Designing a helical minibinder against archaeal GrpE

A helical surface that mixes hydrocarbon with charge poses a chemical problem: a binder must cover the nonpolar patches without stranding the charged groups beside them. The target here, the archaeal nucleotide exchange factor GrpE, presents such a surface to a binder of 70 residues and two helices. All structures and outcomes below are model predictions, not experimental results.

Target sequence: MEKKEQTTQTQTEEKTQQEDQNIVEDYTKTLQRLQADFDNHIKRTKKEKEELEKYATAKLAVKLLNVADDFERTMKLLNETQDKKLTQGLEMVQKHLFKILEEEGIKQINAKGNKFDPFKHEIIDLRNGEKDDMVIEELQKGYTMHDKVLRTSKVIVSKKEEK

Starting binder: MKSKKRKIISKLLKKIIKQLEMFLEQLEEHRQMYAMFFGDDEDDEDFKDFFEIVLELRRMILKELDKLED

Predicted structure:
């Protein structure tokens, strides 16, 4: 009787322990799958965030380039006035603007006096010159942002006169 | 002659100021969209720093415009 009761009690404890282990294993598998789903969601959300920031940043950066263009036009007119005090003041402001651009990774494309590069330059017109495919005039400055062309330089390229 | 060029320069500086004001508006709008989709706890200080730098650029131009119009 005591032996039978001990055996029955032992078998009940083993069955309960097996059910507890099965439940723990089921919850563990569910938690592992939830963790993987959460990690995948975080990865996707980070990628979506990066794409949104890249697009919006490029769009905003182009607006600063318009400011730079208008500032250059202003400085050309200002130099014609020969007002040295105002010119010096606005040159400092222009330097500050280009420092802001540089800090955002925006760099001016070198165009005038260099060989035409179809990835960085856009031909607006051809003119006679001493060499083929040399940039002789820059109508609008181009810029890169972090090694990608944000805006091409609009240029006039030389063509060697043939007859 | 000299007065005509100063008027043109004044108009160009006012245009630049307006462009910067619109840029600042769009920059703040971009930040608000980012916060709506992804939360607003990350790197708010970097955004504030950039915003303040562009604001400083605008203030510098306003100072030069005031000198031009005196």
């Amino acid at each position: 009787m005591e032996k039978k009761e001990q055996t029955t009690q032992t078998q009940t404890e083993e069955k309960t322990q097996q059910e507890d282990q099965n439940i723990v294993e089921d919850y563990t598998k569910t938690l592992q799958r939830l963790q993987a789903d959460f990690d995948n969601h975080i990865k996707r959300t980070k990628k979506e965030k990066e794409e949104l920031e890249k697009y919006a940043t490029a769009k905003l950066a182009v607006k600063l380039l318009n400011v730079a263009d208008d500032f250059e036009r202003t400085m050309k007119l200002l130099n014609e006035t020969q007002d040295k005090k105002l010119t010096q003041g606005l040159e400092m402001v222009q330097k500050h603007l280009f420092k802001i651009l540089e800090e955002e990774g925006i760099k001016q494309i070198n165009a005038k006096g260099n060989k035409f590069d179809p990835f960085k330059h856009e031909i607006i017109d051809l003119r006679n010159g001493e060499k083929d495919d040399m940039v002789i005039e820059e109508l609008q400055k181009g810029y890169t942002m972090h090694d990608k062309v944000l805006r091409t330089s609009k240029v006039i390229v030389s063509k060697k006169e043939e007859k | 002659m000299k007065s005509k060029k100063r008027k043109i320069i004044s108009k160009l500086l006012k245009k630049i100021i307006k462009q910067l004001e619109m840029f600042l508006e769009q920059l703040e709008e971009h930040r608000q969209m980012y916060a709506m989709f992804f939360g607003d706890d990350e790197d708010d200080e970097d955004f504030k720093d950039f915003f303040e730098i562009v604001l400083e650029l605008r203030r510098m131009i306003l100072k030069e415009l005031d000198k031009l119009e005196d």

The binder's first helix runs along the target from Asp83 back to Thr45, while its second lies mainly against the stretch from Leu86 to Glu104. Mutations are always in the binder, and each design is compared with the parent sequence, the best one so far.

The Lys5Ile variant is predicted to keep the binding strength of the parent sequence. Lys5, early in the first helix, forms a salt bridge with the target's Glu80 and rests on Thr81. Isoleucine gives up the bridge but reaches Leu77, apparently an even trade. Lysine stays.

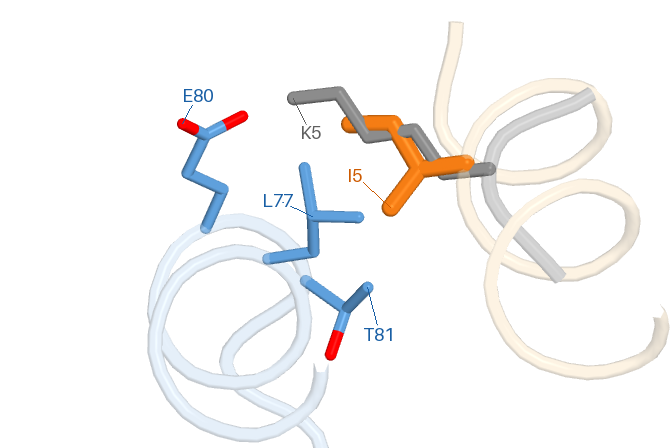
Lys5Ile beside target Leu77, Glu80 and Thr81, with the old side chain gray, the new one orange and target residues blue. Dashes in these pictures mark polar contacts in a single prediction; only those that persist from model to model count as bonds in the text.

Introduced into the second helix, Met60Tyr compromises the predicted affinity. Methionine lies against the target's Val93 and His96, whereas tyrosine keeps only Val93. A rigid ring may follow this surface less well than a flexible chain, and methionine is retained.

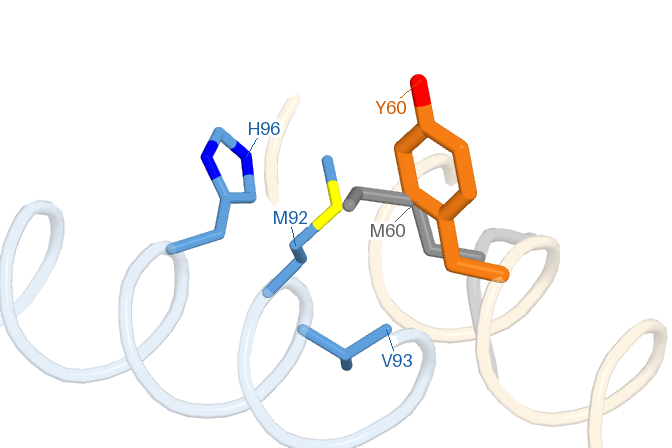
Met60Tyr with target Met92, Val93 and His96.

With Lys15Ile, the computed affinity falls. Lys15 lies along the target's Asp70 and pairs with its charge, but isoleucine only grazes it. Leaving this carboxylate without its positive partner is the likely cost, and the mutation is dropped.

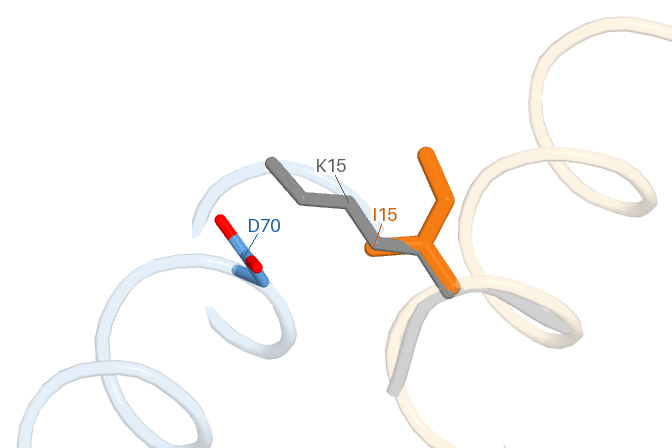
Lys15Ile with target Asp70.

For predicted binding, Lys15Asn + Gln19Trp + His30Leu + Leu57Asn is very harmful, and the complex can no longer be modelled reliably. The set removes the binder's salt bridge and hydrogen bond to Asp70 and alters its contact with Ala56 and Leu60. It also puts an amide where Leu57 meets the target's His96, Leu97 and Ile100. Any of these could contribute.

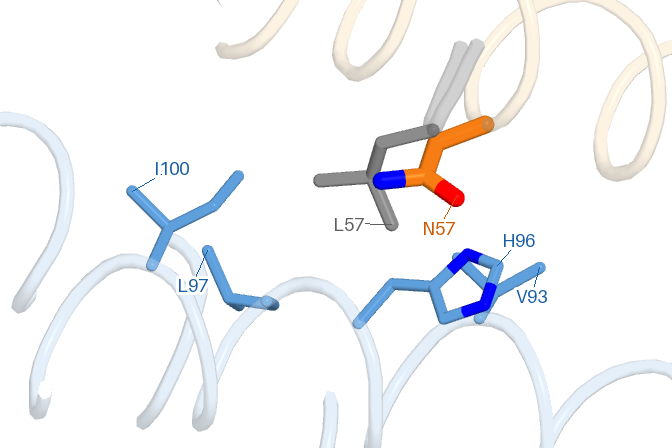
Leu57Asn with target Val93, His96, Leu97 and Ile100.

The Ile16Met variant gains predicted strength over the parent sequence. Midway along the first helix, isoleucine touches the target's Asp70 and Phe71. Methionine, longer and unbranched, keeps both and adds Val67, while binder Leu12 gains Arg73. The wider coverage seems to outweigh the loss of the Gln19 hydrogen bond to Asp70 and the Leu13 contact with Thr74. This becomes the parent sequence.

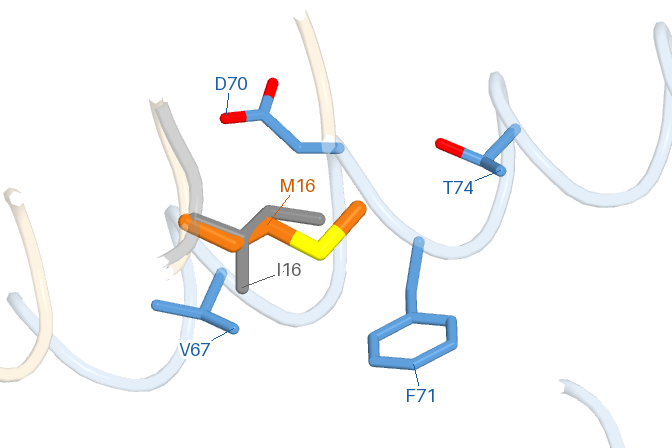
Ile16Met with target Val67, Asp70, Phe71 and Thr74.

Phe23Tyr improves the modelled affinity and is carried forward. Both rings lie on the target's Leu60 and Leu64, and the hydroxyl has no evident partner, so local contacts do not explain the gain. Elsewhere, binder Ile9 reaches Thr74, Phe50 reaches Ile100 and Ile53 makes a backbone hydrogen bond to His96, while Ile61 leaves Phe71. The binder may be seated a little differently.

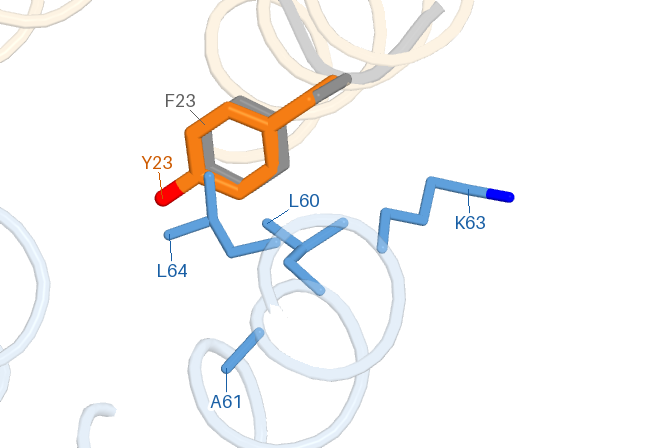
Phe23Tyr with target Leu60, Ala61, Lys63 and Leu64.

With Ile8Thr + Glu56Asn + Glu64Asp + Leu68Asp, the predicted affinity falls steeply, and the binder's placement becomes uncertain. In the parent, Ile8 covers the target's Leu77, Glu56 meets His96, Glu64 lies over Gly89 and Leu90, and Leu68 brushes Leu86. Short polar side chains probably cover this largely nonpolar surface poorly, though no single mutation can be blamed.

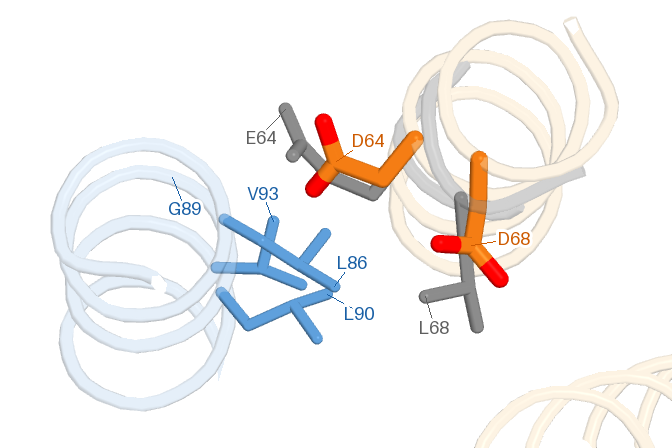
Glu64Asp + Leu68Asp with target Leu86, Gly89, Leu90 and Val93.

Phe38Gly is predicted to harm binding. At the far end of the first helix, the ring lies against the target's Lys49 and Leu52. Glycine makes no lasting contact and also favors helices less, either of which could explain the decline. Phenylalanine stays.

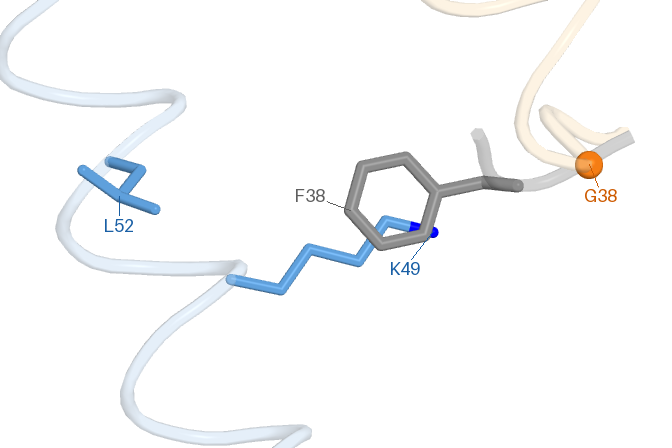
Phe38Gly with target Lys49 and Leu52.

The Gln19Ile variant loses much predicted strength against the parent sequence and yields no dependable model of the complex. Gln19 touches the target's Val67, near the polar Asn66 and Asp70. A branched hydrocarbon may suit this border poorly, but the contacts alone do not account for so large a loss.

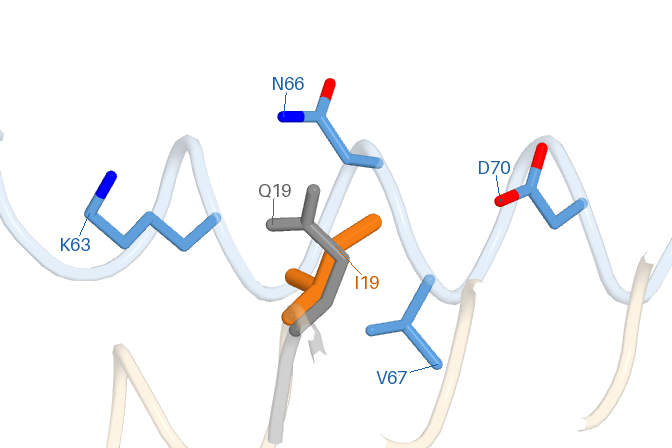
Gln19Ile, laid onto the parent's pose, with target Lys63, Asn66, Val67 and Asp70.

Met60Glu gives a compromised predicted affinity. Glutamate keeps the contact with the target's Val93 and exchanges packing against His96 for a hydrogen bond. Other contacts shift both ways, and the backbone bond from binder Ile53 to His96 disappears. Like tyrosine, glutamate fails to lie against both residues, which suggests that methionine's double coverage matters.

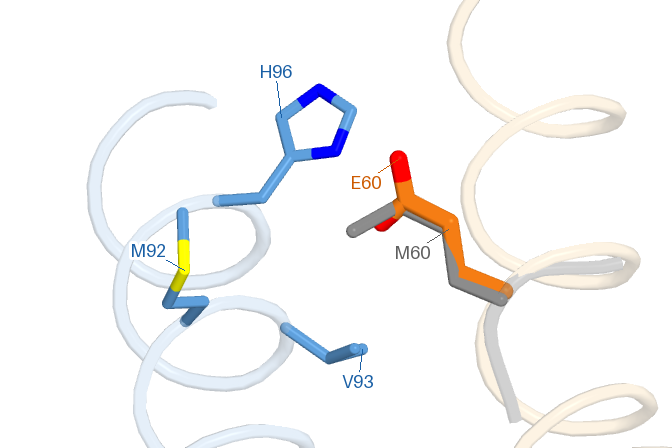
Met60Glu with target Met92, Val93 and His96.

With Lys5Arg + Arg6Tyr + Ile53Phe + Glu64Phe, the computed affinity holds steady. Arg5 preserves the bridge to the target's Glu80, and Tyr6 replaces a salt bridge to Asp83 with a hydrogen bond. Phe53 extends to Lys99 and Glu103, and Phe64 to Leu86, while binder Ile61 loses Val93. The added contacts bring no net benefit, and the parent sequence stands.

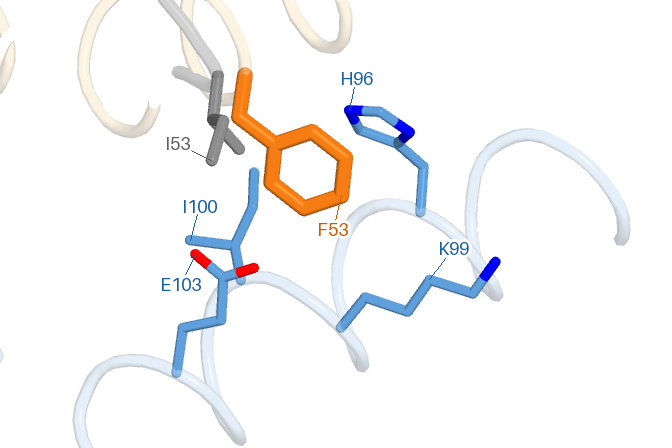
Ile53Phe with target His96, Lys99, Ile100 and Glu103.

For predicted binding, Gln26Glu is inconsequential and is not kept. Glutamine already touches the target's Lys63; glutamate adds a salt bridge to it and a contact with Leu60. An ion pair may earn little here because both charges must give up some water to form it.

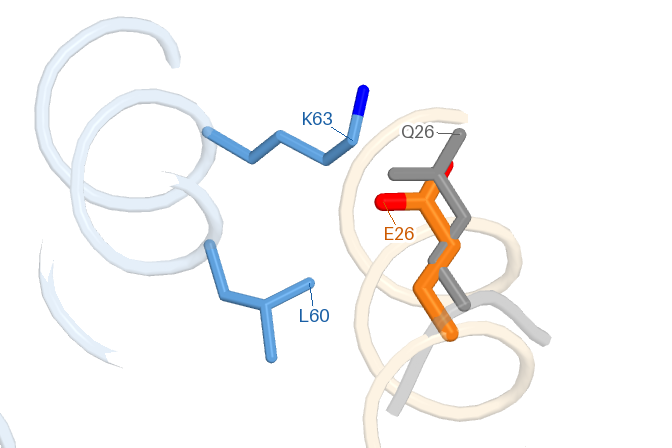
Gln26Glu with target Leu60 and Lys63.

The Lys15Tyr + Met16Arg + Leu57Met + Glu64Ile variant is predicted to bind far more weakly than the parent sequence, with no trustworthy binding geometry. It removes the lysine paired with the target's Asp70, brings a charge toward Val67 and Phe71, and reshapes the contacts with Leu97 and Leu90. Burying arginine is a plausible cost, but it is not tested alone.

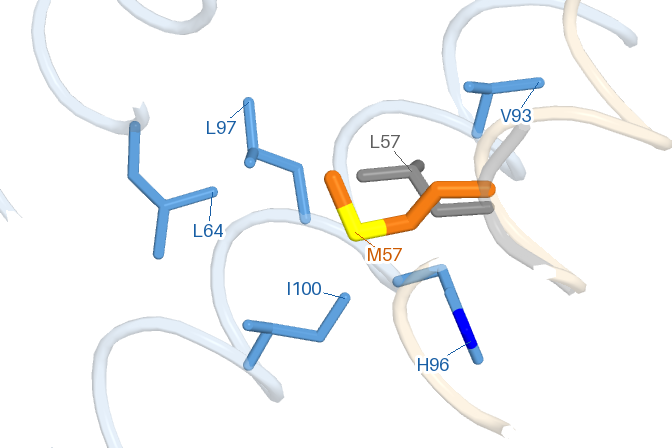
Leu57Met, laid onto the parent's pose, with target Leu64, Val93, His96, Leu97 and Ile100.

Leu12Gln + Phe38Leu + Leu57Tyr + Glu64Gln severely compromises the predicted affinity, and the docking is again unresolved. In the parent, Leu12 spans the target's Asp70, Arg73 and Thr74, and Leu57 sits against His96, Leu97 and Ile100. Making the first polar and the second bulky may disturb both helices, although the other two mutations could share the blame.

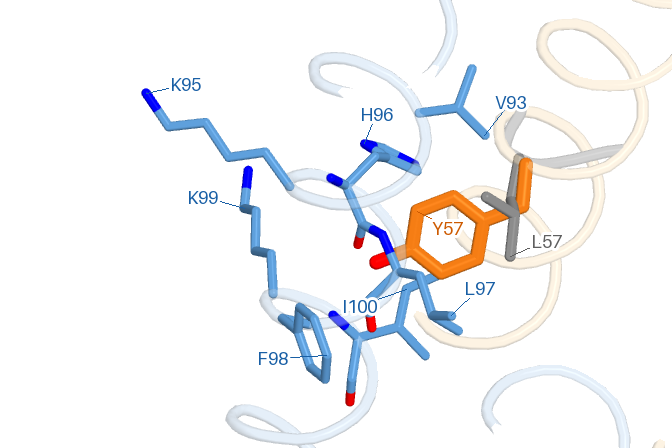
Leu57Tyr, laid onto the parent's pose, with target Val93, His96, Leu97 and Ile100 among its neighbors.

With Lys5Arg + Leu12Tyr + Leu13Phe + Leu20Ala, the predicted affinity drops sharply, and no convincing complex emerges. Arg5 appeared earlier in a neutral set, so suspicion falls on the leucine replacements. Two rings may crowd the target's Thr74, while alanine probably cannot reach Val67 as Leu20 does.

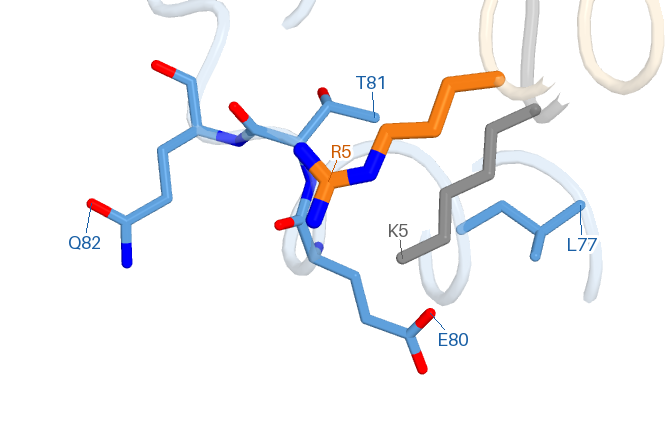
Lys5Arg, laid onto the parent's pose, with target Leu77, Glu80, Thr81 and Gln82.

Lys5Thr + Phe50Leu + Ile61Leu + Glu64Ile is very harmful to modelled binding. Thr5 loses the bridge to the target's Glu80 and hardly reaches Thr81, Leu50 keeps Glu104 but loses Ile100, and Ile64 keeps Leu90 but loses Gly89. Leu61 adds Phe71 to its Val93 contact. Thinner coverage at the other three positions probably outweighs that addition, and the set is discarded.

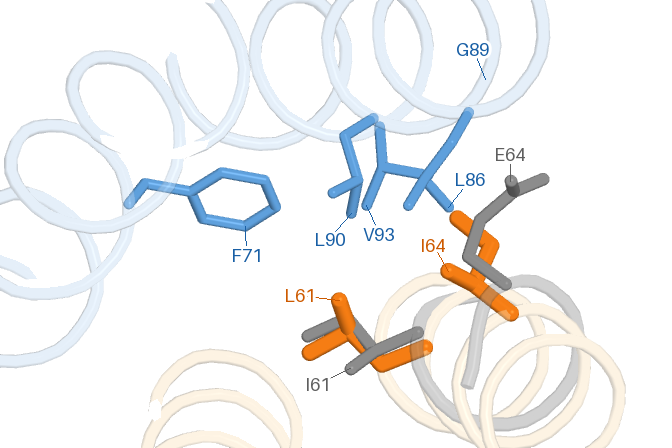
Glu64Ile + Ile61Leu with target Phe71, Leu86, Gly89, Leu90 and Val93.

The Lys15Arg + Gln26Gly + Glu29Asp + Ile61Leu variant gains predicted strength and becomes the parent sequence. Arg15 maintains the bridge to the target's Asp70, despite the like charge of Arg73 nearby, and Leu61 again reaches both Phe71 and Val93. Gly26 gives up Lys63, which binder Met22 now touches, and Gln19 hydrogen bonds to Asn66. Position 29 has no steady contact before or after. The credit belongs to the set, especially as Leu61 also appeared in a much poorer design.

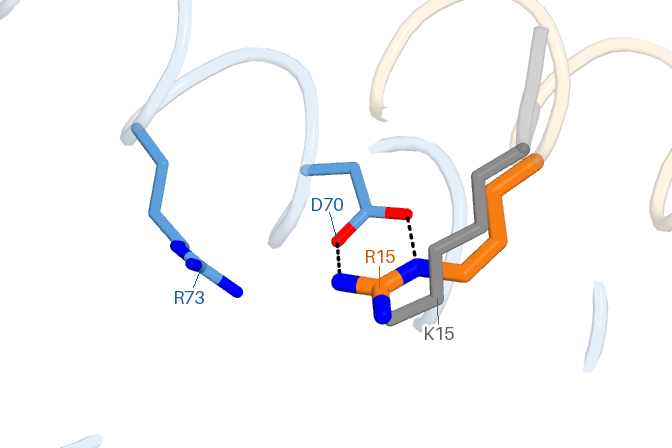
Lys15Arg with target Asp70 and Arg73.

Lys5Ile + Tyr23Val + Lys48Glu + Leu57Val greatly compromises the computed affinity. Val23 loses the target's Leu60, and Val57 retains only His96, losing Val93, Leu97 and Ile100. The hydrogen bonds to Asn66 and His96 also vanish. Since Lys5Ile was neutral in the starting binder and position 48 makes no steady contact, the two short valines are the likeliest cause.

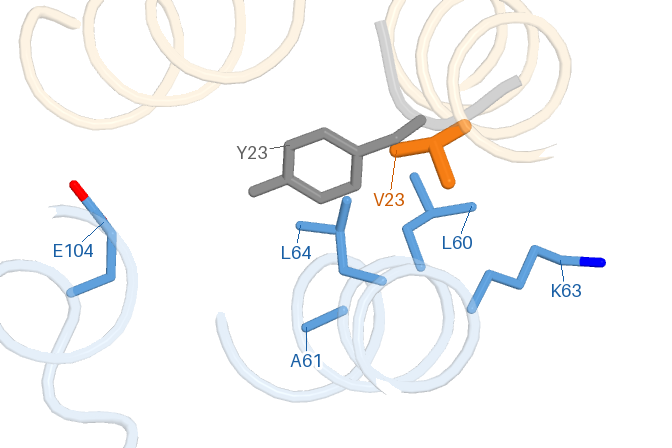
Tyr23Val with target Leu60, Ala61, Lys63, Leu64 and Glu104.

With His30Arg + Val54Phe + Met60Leu + Glu64Leu, the predicted affinity falls a long way, leaving the bound arrangement in doubt. The parent's His30 meets the target's Glu53 and Ala56, and the other three positions line the surface from Gly89 to Ile100. A large ring against Ile100 or branching at position 60 could spoil the fit, but their effects cannot be separated.

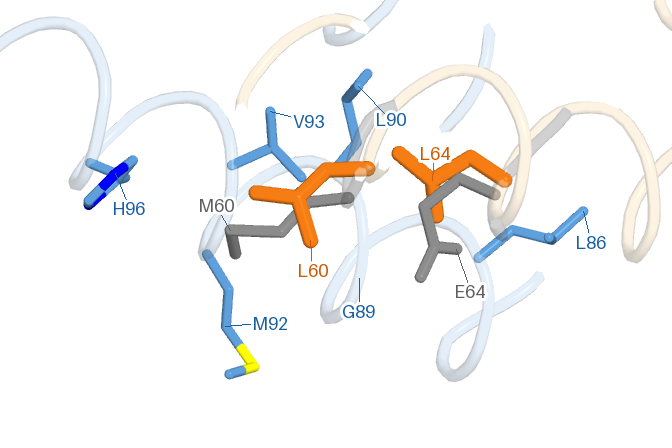
Glu64Leu + Met60Leu with target Leu86, Gly89, Leu90, Met92, Val93 and His96.

The best design overall carries Lys15Arg + Ile16Met + Phe23Tyr + Gln26Gly + Glu29Asp + Ile61Leu. It is predicted to bind far better than the starting binder, and its interface is modelled with confidence.

Final binder: MKSKKRKIISKLLKRMIKQLEMYLEGLEDHRQMYAMFFGDDEDDEDFKDFFEIVLELRRMLLKELDKLED

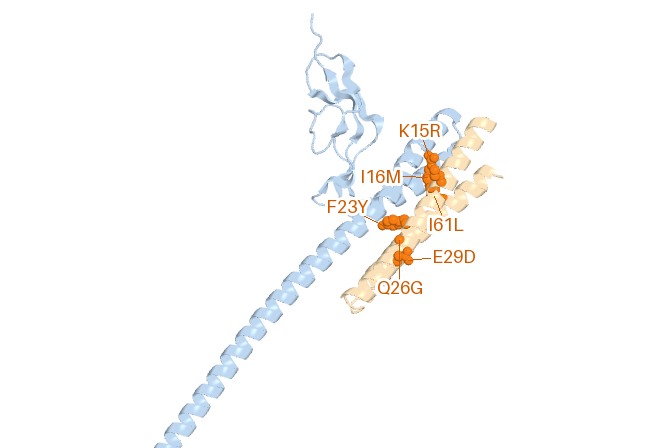
The final complex, with the target pale blue, the binder pale orange and side chains that differ from the start as orange spheres.

The predictions favor a continuous, largely nonpolar face across both binder helices. Single mutations support methionine at 16 against the target's Val67 and Phe71, tyrosine at 23 over Leu60 and Leu64, phenylalanine at 38 against Lys49 and Leu52, and methionine at 60 across Val93 and His96. Leucines at 12, 20 and 57 also appear to carry the interface, though they are changed only in combinations, and Leu61 links the target's Phe71 and Val93.

Along the polar border, the predictions favor a positive charge at binder position 15 for the target's Asp70, and glutamine at 19 beside Asn66. Salt bridges at 5 and 26 seem optional, and extra contacts alone do not ensure a gain. The changes to avoid are hydrocarbon replacements at 15 and 19, removal of the ring at 38, a ring or carboxylate at 60 and, more tentatively, shrinking or charging the side chains that cover the target's nonpolar strip.